# Reading the interface between a minibinder and the repressor GlcR

The target is GlcR, an HTH-type transcriptional repressor from an unclassified Streptomyces; this sequence may represent just one of its domains.

Target sequence: MVTNARRVLDVFAGCEGIRLIALGGEYSRTHDSFLGMPCVEAVEALSVDLVAVSTSAVDARTAYHQEQDVVLVKRAMLTSAATKVMLMDHTKLARTALHRVGPVGDLDHLVVDDGADADLLGKLRERTRVTVAEVAP

Starting binder, 91 residues: MSILDQVIKNLKKQGVNVDGILKNKSKLKSFKKSPDNIDDLVDDMASLMKAVKEESGESLVEEVAPIIAAAVVGFASKNKGADVVVDADSQ

Structure prediction before any mutation:
């Protein structure tokens, strides 16, 4: 398992039966993660089977992020993986941000919690597979 | 002790509320003998996001990231140690 997220590293450090690869770089207090070109270069050197990522904004066509340093790492992660899964809070849908991460059509799956606009979900489903985390009755 | 059990133990140690995970633990397809495909993992991701939203009142992807990583690792262990990347930061 490969990650740049300090919280994920902390949970998995000391777990037996798992190979943990920490992506280093410049620590970001805002993101509680490692960023920058050392992180980008480390993930670009990998070929992985699956990525699970999130972003700060997704519209019907494109995923975005507000900060370039984050985009560079997330774009490298998406490129390094054969299967691409994105997780989104519905409150970040129908939004844009300054930096494009990549097209929604490159994703194999998009997972969204309950509450998203049905018309937007329909548009997203034209480009990728969308699973909604519905609240059970 | 399974990887999921080790992750739950570590989340408790960090003060994370794991009640939603524990309620759904037996339903997680990623830790069954033979998850066939990515759909089982995606279903587990959705179930875990829902469980956290029910506990906290909001679905914050950053709060579920270690839990999602556990489901991904469960899937990977059944697929001969598939290599996986997790970065659920959405800020």
């Amino acid at each position: 398992m490969v990650t740049n997220a300090r919280r994920v590293l902390d949970v998995f450090a000391g777990c037996e039966g798992i190979r943990l690869i920490a992506l280093g770089g410049e620590y970001s207090r805002t993101h509680d993660s490692f960023l920058g070109m050392p992180c980008v270069e480390a993930v670009e050197a990998l070929s992985v089977d699956l990525v699970a990522v999130s972003t700060s904004a997704v519209d019907a066509r494109t995923a975005y992020h507000q900060e370039q340093d984050v985009v560079l790492v997330k774009r490298a992660m998406l490129t390094s993986a054969a299967t691409k899964v994105m997780l989104m809070d519905h409150t970040k849908l129908a939004r844009t941000a300054l930096h494009r991460v990549g097209p929604v059509g490159d994703l194999d799956h998009l997972v969204v919690d309950d509450g998203a606009d049905a018309d937007l979900l329909g548009k997203l489903r034209e480009r990728t597979r969308v699973t909604v985390a519905e609240v059970a009755p | 002790m399974s990887i999921l059990d080790q992750v739950i133990k570590n989340l408790k140690k960090q003060g994370v509320n794991v009640d939603g995970i524990l309620k759904n633990k037996s339903k997680l397809k990623s830790f069954k003998k033979s998850p066939d495909n990515i759909d089982d993992l995606v279903d587990d991701m959705a179930s875990l996001m829902k469980a956290v939203k029910e506990e906290s009142g909001e679905s914050l992807v950053e709060e579920v990231a270690p839990i999602i990583a556990a489901a991904v690792v469960g899937f990977a262990s059944k697929n001969k140690g598939a290599d996986v990347v997790v970065d659920a930061d959405s800020q």

The binder sits on three neighbouring surfaces. Its helices 1 and 4 cover the target helix bearing V11 and F12. Its helix 3 lies across the target's strands at V85, L87, H109 and T131, with salt bridges to target R129 and D113. Its tail, around residues 83–87, runs as a strand between the target's V2 and L50–A52 segments, pairing backbone to backbone.

All structures and binding changes here are computed, and none is measured. Each variant is compared with the reference, the best design so far, which is initially the starting binder. Replacements are always in the binder.

## 1. D39→K, V42→A, A82→K

If you make D39→K, V42→A and A82→K, predicted binding goes down. In helix 3, lysine 39 forfeits the salt bridge to target R129, and the smaller alanine 42 keeps target H109 but loses T131. Loop residue 82 still rests on target D49. Either helix change could be responsible.

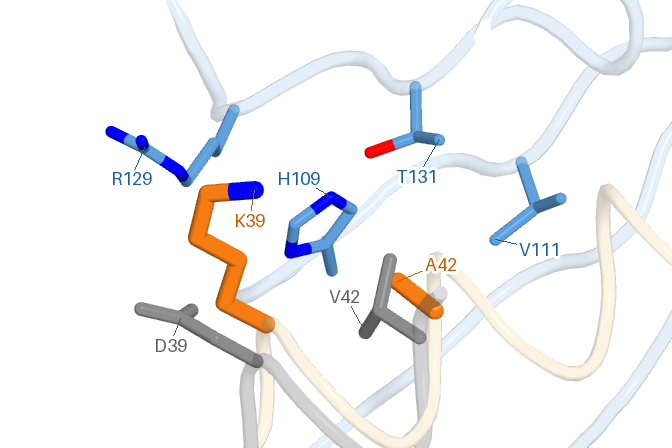
V42→A and D39→K near target H109, R129 and T131, with old side chains gray, new ones orange and target residues blue. Each close-up shows one of several predicted models, with close polar atoms joined by dashes; the text counts only contacts that most of the models share.

## 2. L60→Q

Under L60→Q, modelled binding is worse. This loop leucine only grazes target D89, and glutamine finds no lasting partner. Binder M45 also loses target V85, so the leucine may help position its surroundings; its own contacts explain little.

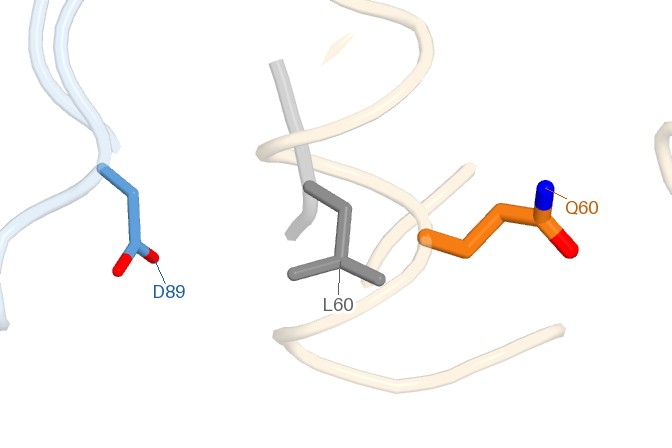
L60→Q beside target D89.

## 3. S34→K, V52→G, D87→S

With S34→K, V52→G and D87→S applied, binding is predicted to be roughly maintained. Positions 34 and 52 stay clear of the target. At the end of the binder's strand, serine 87 trades the salt bridge to target K74 for a hydrogen bond to N4, keeping the backbone pairing with A52 and S54. That salt bridge seems replaceable, but the reference stays.

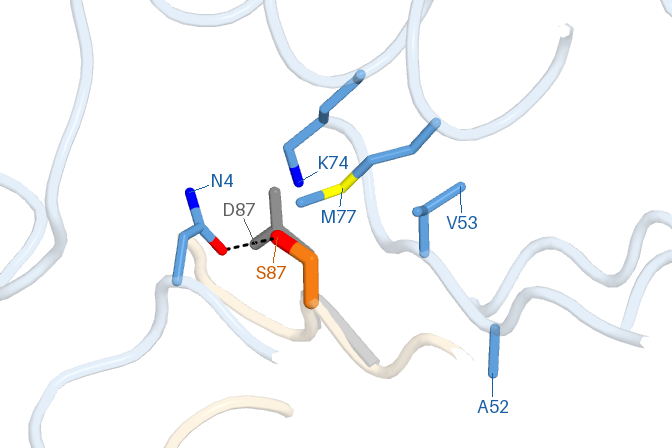
D87→S among target N4, A52, K74 and M77.

## 4. L60→M, A69→L, V84→R

Make L60→M, A69→L and V84→R, and computed binding drops. Methionine 60 has no stable contact. In helix 4, leucine 69 leaves target F12 for A52 and L87, while in the strand, arginine 84 leaves target M1 for L50. Larger side chains may disturb a close fit, though none is tested alone.

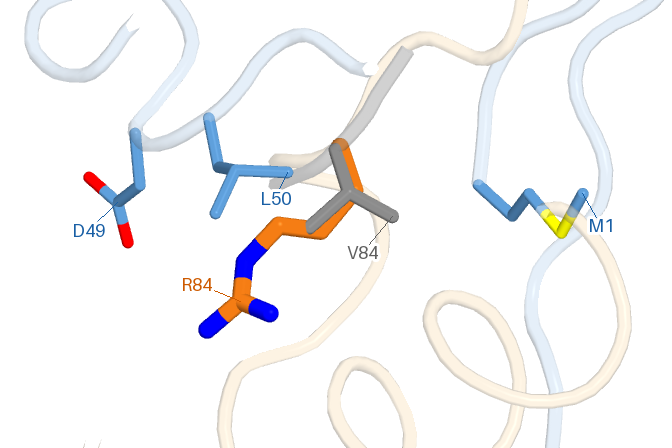
V84→R with target M1, D49 and L50.

## 5. N10→Q

Under N10→Q, the predicted interaction is weaker. In helix 1, asparagine hydrogen-bonds to the backbone of target V11. Glutamine still touches V11 but loses that bond, and binder V7 comes away from target V11 and F12. One extra methylene probably puts the amide out of register.

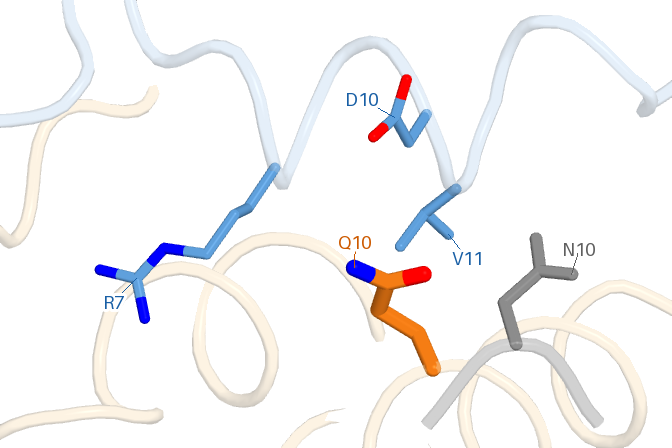
N10→Q near target R7, D10 and V11, with the old binder laid onto the new pose.

## 6. I3→A, E62→D, Q91→L

With I3→A, E62→D and Q91→L, expected binding is reduced. Residue 3 in helix 1 is marginal either way, and shortening 62 in helix 4 ends its faint contact with target R7 and K92. Terminal residue 91 swaps a backbone hydrogen bond to target H65 for packing on R7. These peripheral changes offer no clear culprit.

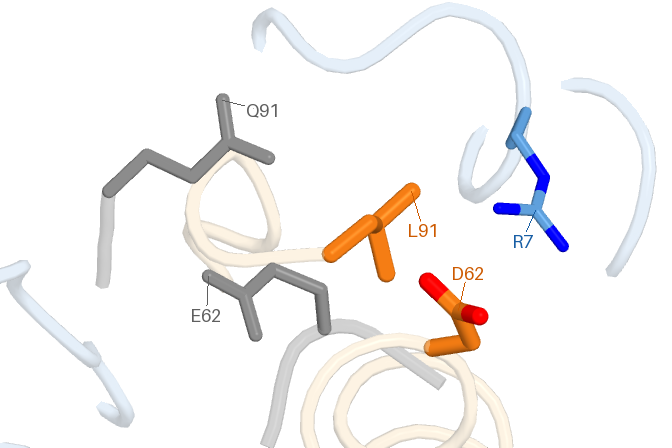
Q91→L and E62→D near target R7, with the old binder superposed on the new pose.

## 7. K50→M, K53→D, D87→G

If you make K50→M, K53→D and D87→G, predicted binding stays about level. In helix 3, methionine 50 shifts from the target's last residues to D113, D114 and A133, and aspartate 53 gives up the salt bridge to target D113. Glycine 87 retains the backbone pairing with target A52. The lost salt bridges appear either dispensable or compensated, and the variant is not kept.

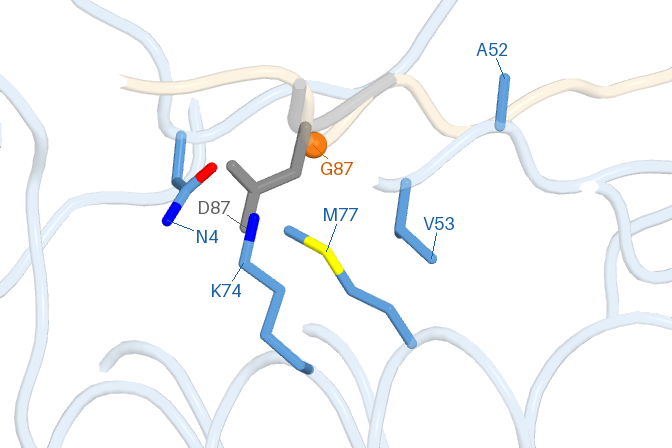
D87→G with target N4, A52, K74 and M77.

## 8. N10→H, D39→K, V84→A

Under N10→H, D39→K and V84→A, modelled binding is poorer. Histidine 10 misses the hydrogen bond to target V11, lysine 39 loses target R129, and alanine 84 moves from target M1 to L50. Each loss echoes an earlier variant, but their shares cannot be separated.

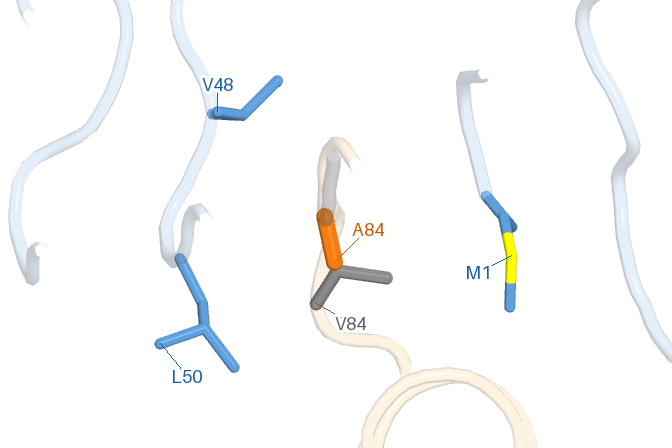
V84→A beside target M1, V48 and L50.

## 9. D19→K, M49→K, D87→P

With D19→K, M49→K and D87→P applied, predicted binding is greatly reduced. Position 19 stays off the interface. In helix 3, M49 lies on target L87, V111, V112 and D113, whereas lysine touches only M88. Proline 87, lacking an amide hydrogen, loses the pairing with target A52 that serine and glycine preserve. Both the lost packing and the broken pairing are plausible causes.

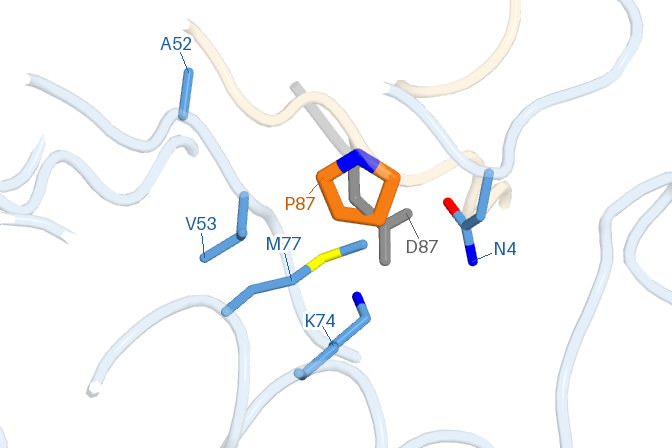
D87→P among target A52, V53, K74 and M77.

## 10. Q6→E, D83→K, D89→L

Make Q6→E, D83→K and D89→L, and predicted binding goes up. Lysine 83 keeps the backbone bonds to target D49 and L50 while removing a negative charge from beside D49. In the tail, leucine 89 exchanges polar contacts with target H31 and K74 for packing on V53 and S54. In helix 1, glutamate 6 stays on target C15 but loses a hydrogen bond to E16. Relieved repulsion and new packing may both help. All three replacements enter the reference.

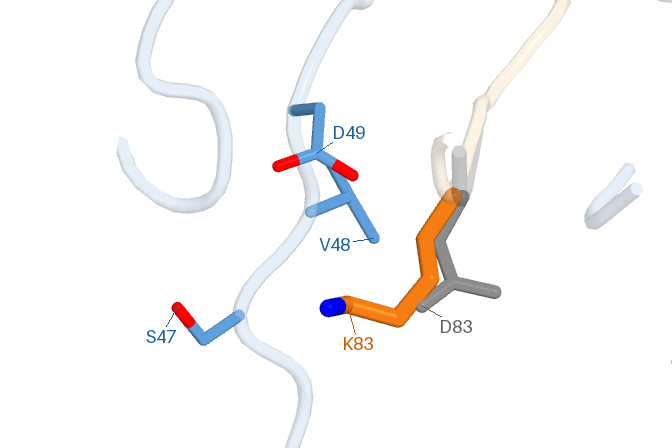
D83→K alongside target S47, V48 and D49.

## 11. V86→R

Under V86→R, computed binding is much worse. The strand keeps its backbone bonds to target V2 and T3, and arginine even adds contact with V8. The likely trouble is a long, charged side chain in nonpolar surroundings, with no salt bridge to offset its burial.

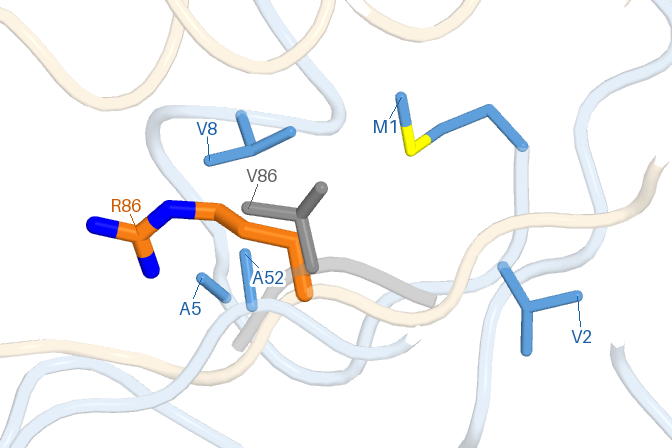
V86→R among target M1, V2, A5, V8 and A52.

## 12. A46→P, A88→V, L89→Y

With A46→P, A88→V and L89→Y, the prediction is far poorer, and the binder cannot be placed reliably. In the reference, these residues lie on target A133, A5 and V53–S54, respectively. Proline could disrupt helix 3 and the bulkier residues could crowd the tail, but without a trustworthy pose this is conjecture.

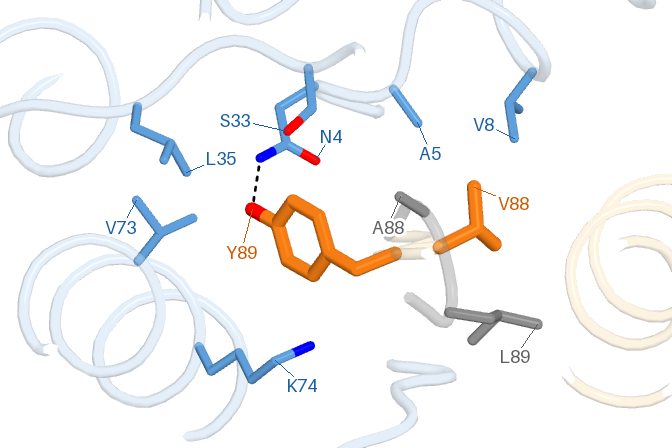
L89→Y and A88→V with target N4, A5, L35 and K74.

## 13. D39→E, S59→K, P66→W

If you make D39→E, S59→K and P66→W, modelled binding falls. Glutamate 39 preserves the salt bridge to target R129, but loop residue 59 loses its hydrogen bond to target D89. In helix 4, tryptophan 66 covers target R7 and V11 as proline does, while binder L11 and V72 lose their packing. The large ring may be nudging the helices aside.

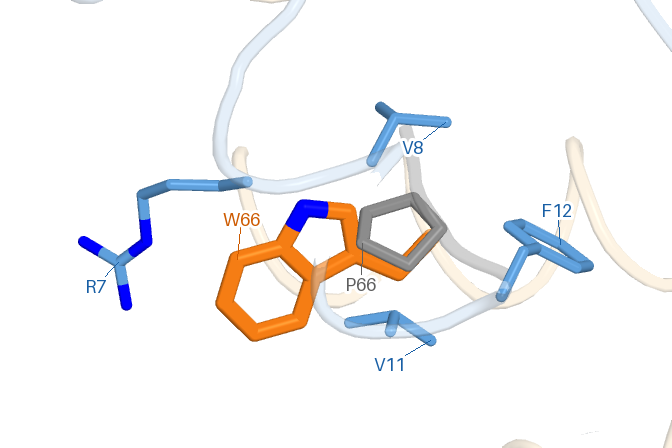
P66→W against target R7, V8, V11 and F12.

## 14. L89→V

Under L89→V, predicted binding is worse. Leucine packs against target V53 and S54, whereas the shorter valine only brushes H31 and S54. Being hydrophobic is apparently not enough here; the side chain also needs reach.

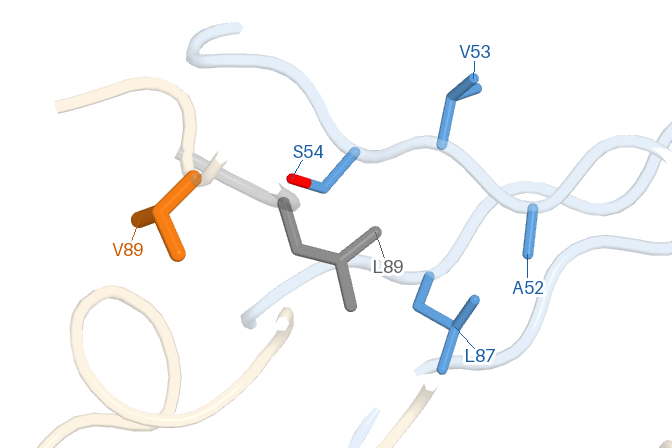
L89→V near target A52, V53, S54 and L87.

## 15. K83→N, L89→D, S90→D

With K83→N, L89→D and S90→D, expected binding is diminished. Asparagine 83 keeps the backbone pairing but drops the positive charge near target D49. Aspartate 89 returns to target H31, abandoning V53, and aspartate 90 leaves H31 for a salt bridge with target K92. The new polar contacts seem not to repay what is lost.

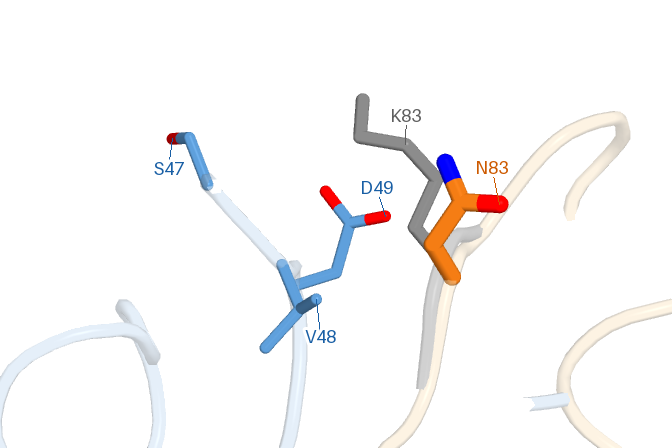
K83→N beside target S47, V48 and D49.

## 16. Q14→M, P66→V, A69→R

Make Q14→M, P66→V and A69→R, and computed binding drops steeply. In helix 1, methionine 14 replaces the hydrogen bond to target D10 with packing on D10 and V11. Valine 66 keeps target V11 but loses R7. Arginine 69 brings bulk and charge against target V8 and F12, which looks unfavorable, though its effect is not isolated.

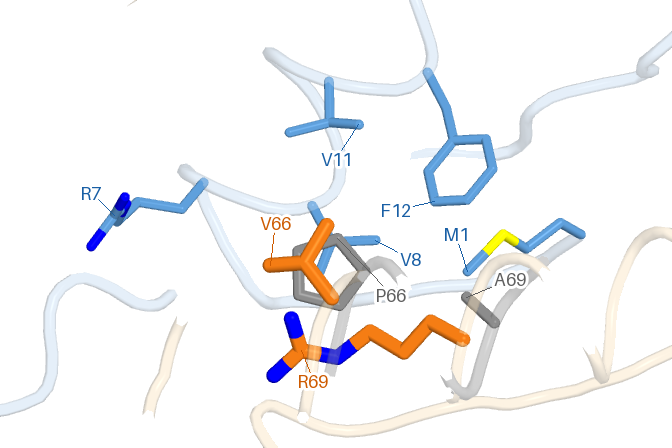
A69→R and P66→V facing target R7, V8, V11 and F12.

## 17. S90→K

Under S90→K, predicted binding is better. Serine hydrogen-bonds to target H31; lysine still packs on H31 but bonds to the backbone of T30 instead. Binder L60 also settles on target L87 and M88. The longer side chain probably anchors the tail better on this target loop, and K90 joins the reference.

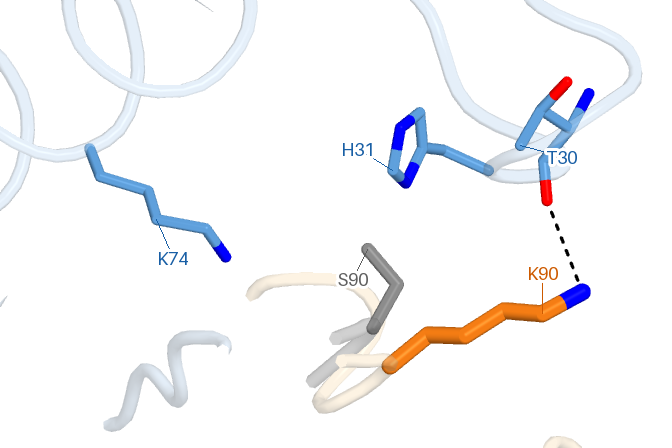
S90→K with target T30, H31 and K74.

## 18. P66→K

With P66→K applied, modelled binding is sharply reduced. Proline fits against target R7, V8 and V11, while lysine loses both valines and sets its positive charge beside R7. Repulsion and lost nonpolar packing probably act together. The reference is unchanged.

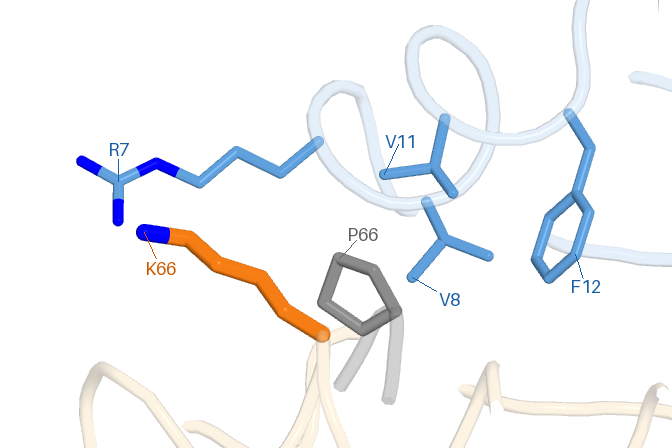
P66→K by target R7, V8, V11 and F12.

## What the target asks of a binder

The best design is variant 17, which carries Q6→E, D83→K, D89→L and S90→K. It is predicted to bind better than the start, with a confidently modelled interface.

Final binder: MSILDEVIKNLKKQGVNVDGILKNKSKLKSFKKSPDNIDDLVDDMASLMKAVKEESGESLVEEVAPIIAAAVVGFASKNKGAKVVVDALKQ

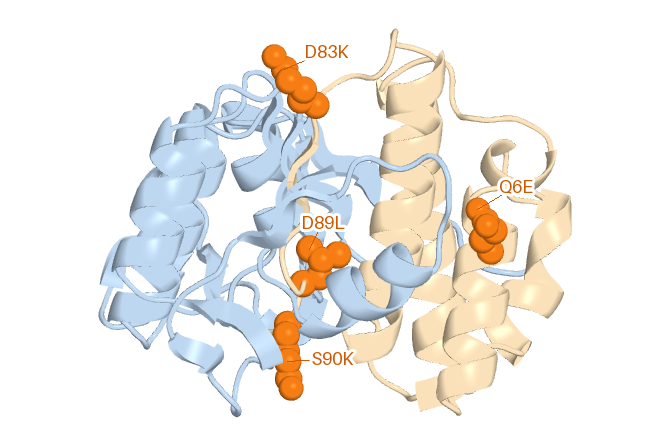
The whole final complex, with the target pale blue, the binder pale orange and side chains that differ from the start as orange spheres.

The predictions favor a binder strand that pairs with target V2 and D49–A52, with valines at binder positions 84–86. Arginine at 86 is costly. Position 87 appears to need its backbone pairing more than its charge, accepting serine or glycine, with proline best avoided. Lysine at 83 suits the neighbouring target D49, although it is never tested alone. Further along, single replacements support leucine at 89, reaching target V53, and lysine at 90, reaching target T30 and H31.

Over target V8, V11 and F12, the models prefer compact, nonpolar side chains, namely binder P66 and A69, with binder N10 bonding to the target backbone. Avoid bulk here, and especially lysine at 66, next to target R7.

Along the target's strands, the predictions favor keeping hydrophobic binder V42, M49 and L60, and an acid at 39 opposite target R129, though only L60 is tested by itself. Overall, they reward intact backbone pairing and side chains of fitting length, and disfavor charges placed on nonpolar patches or beside charges of the same sign.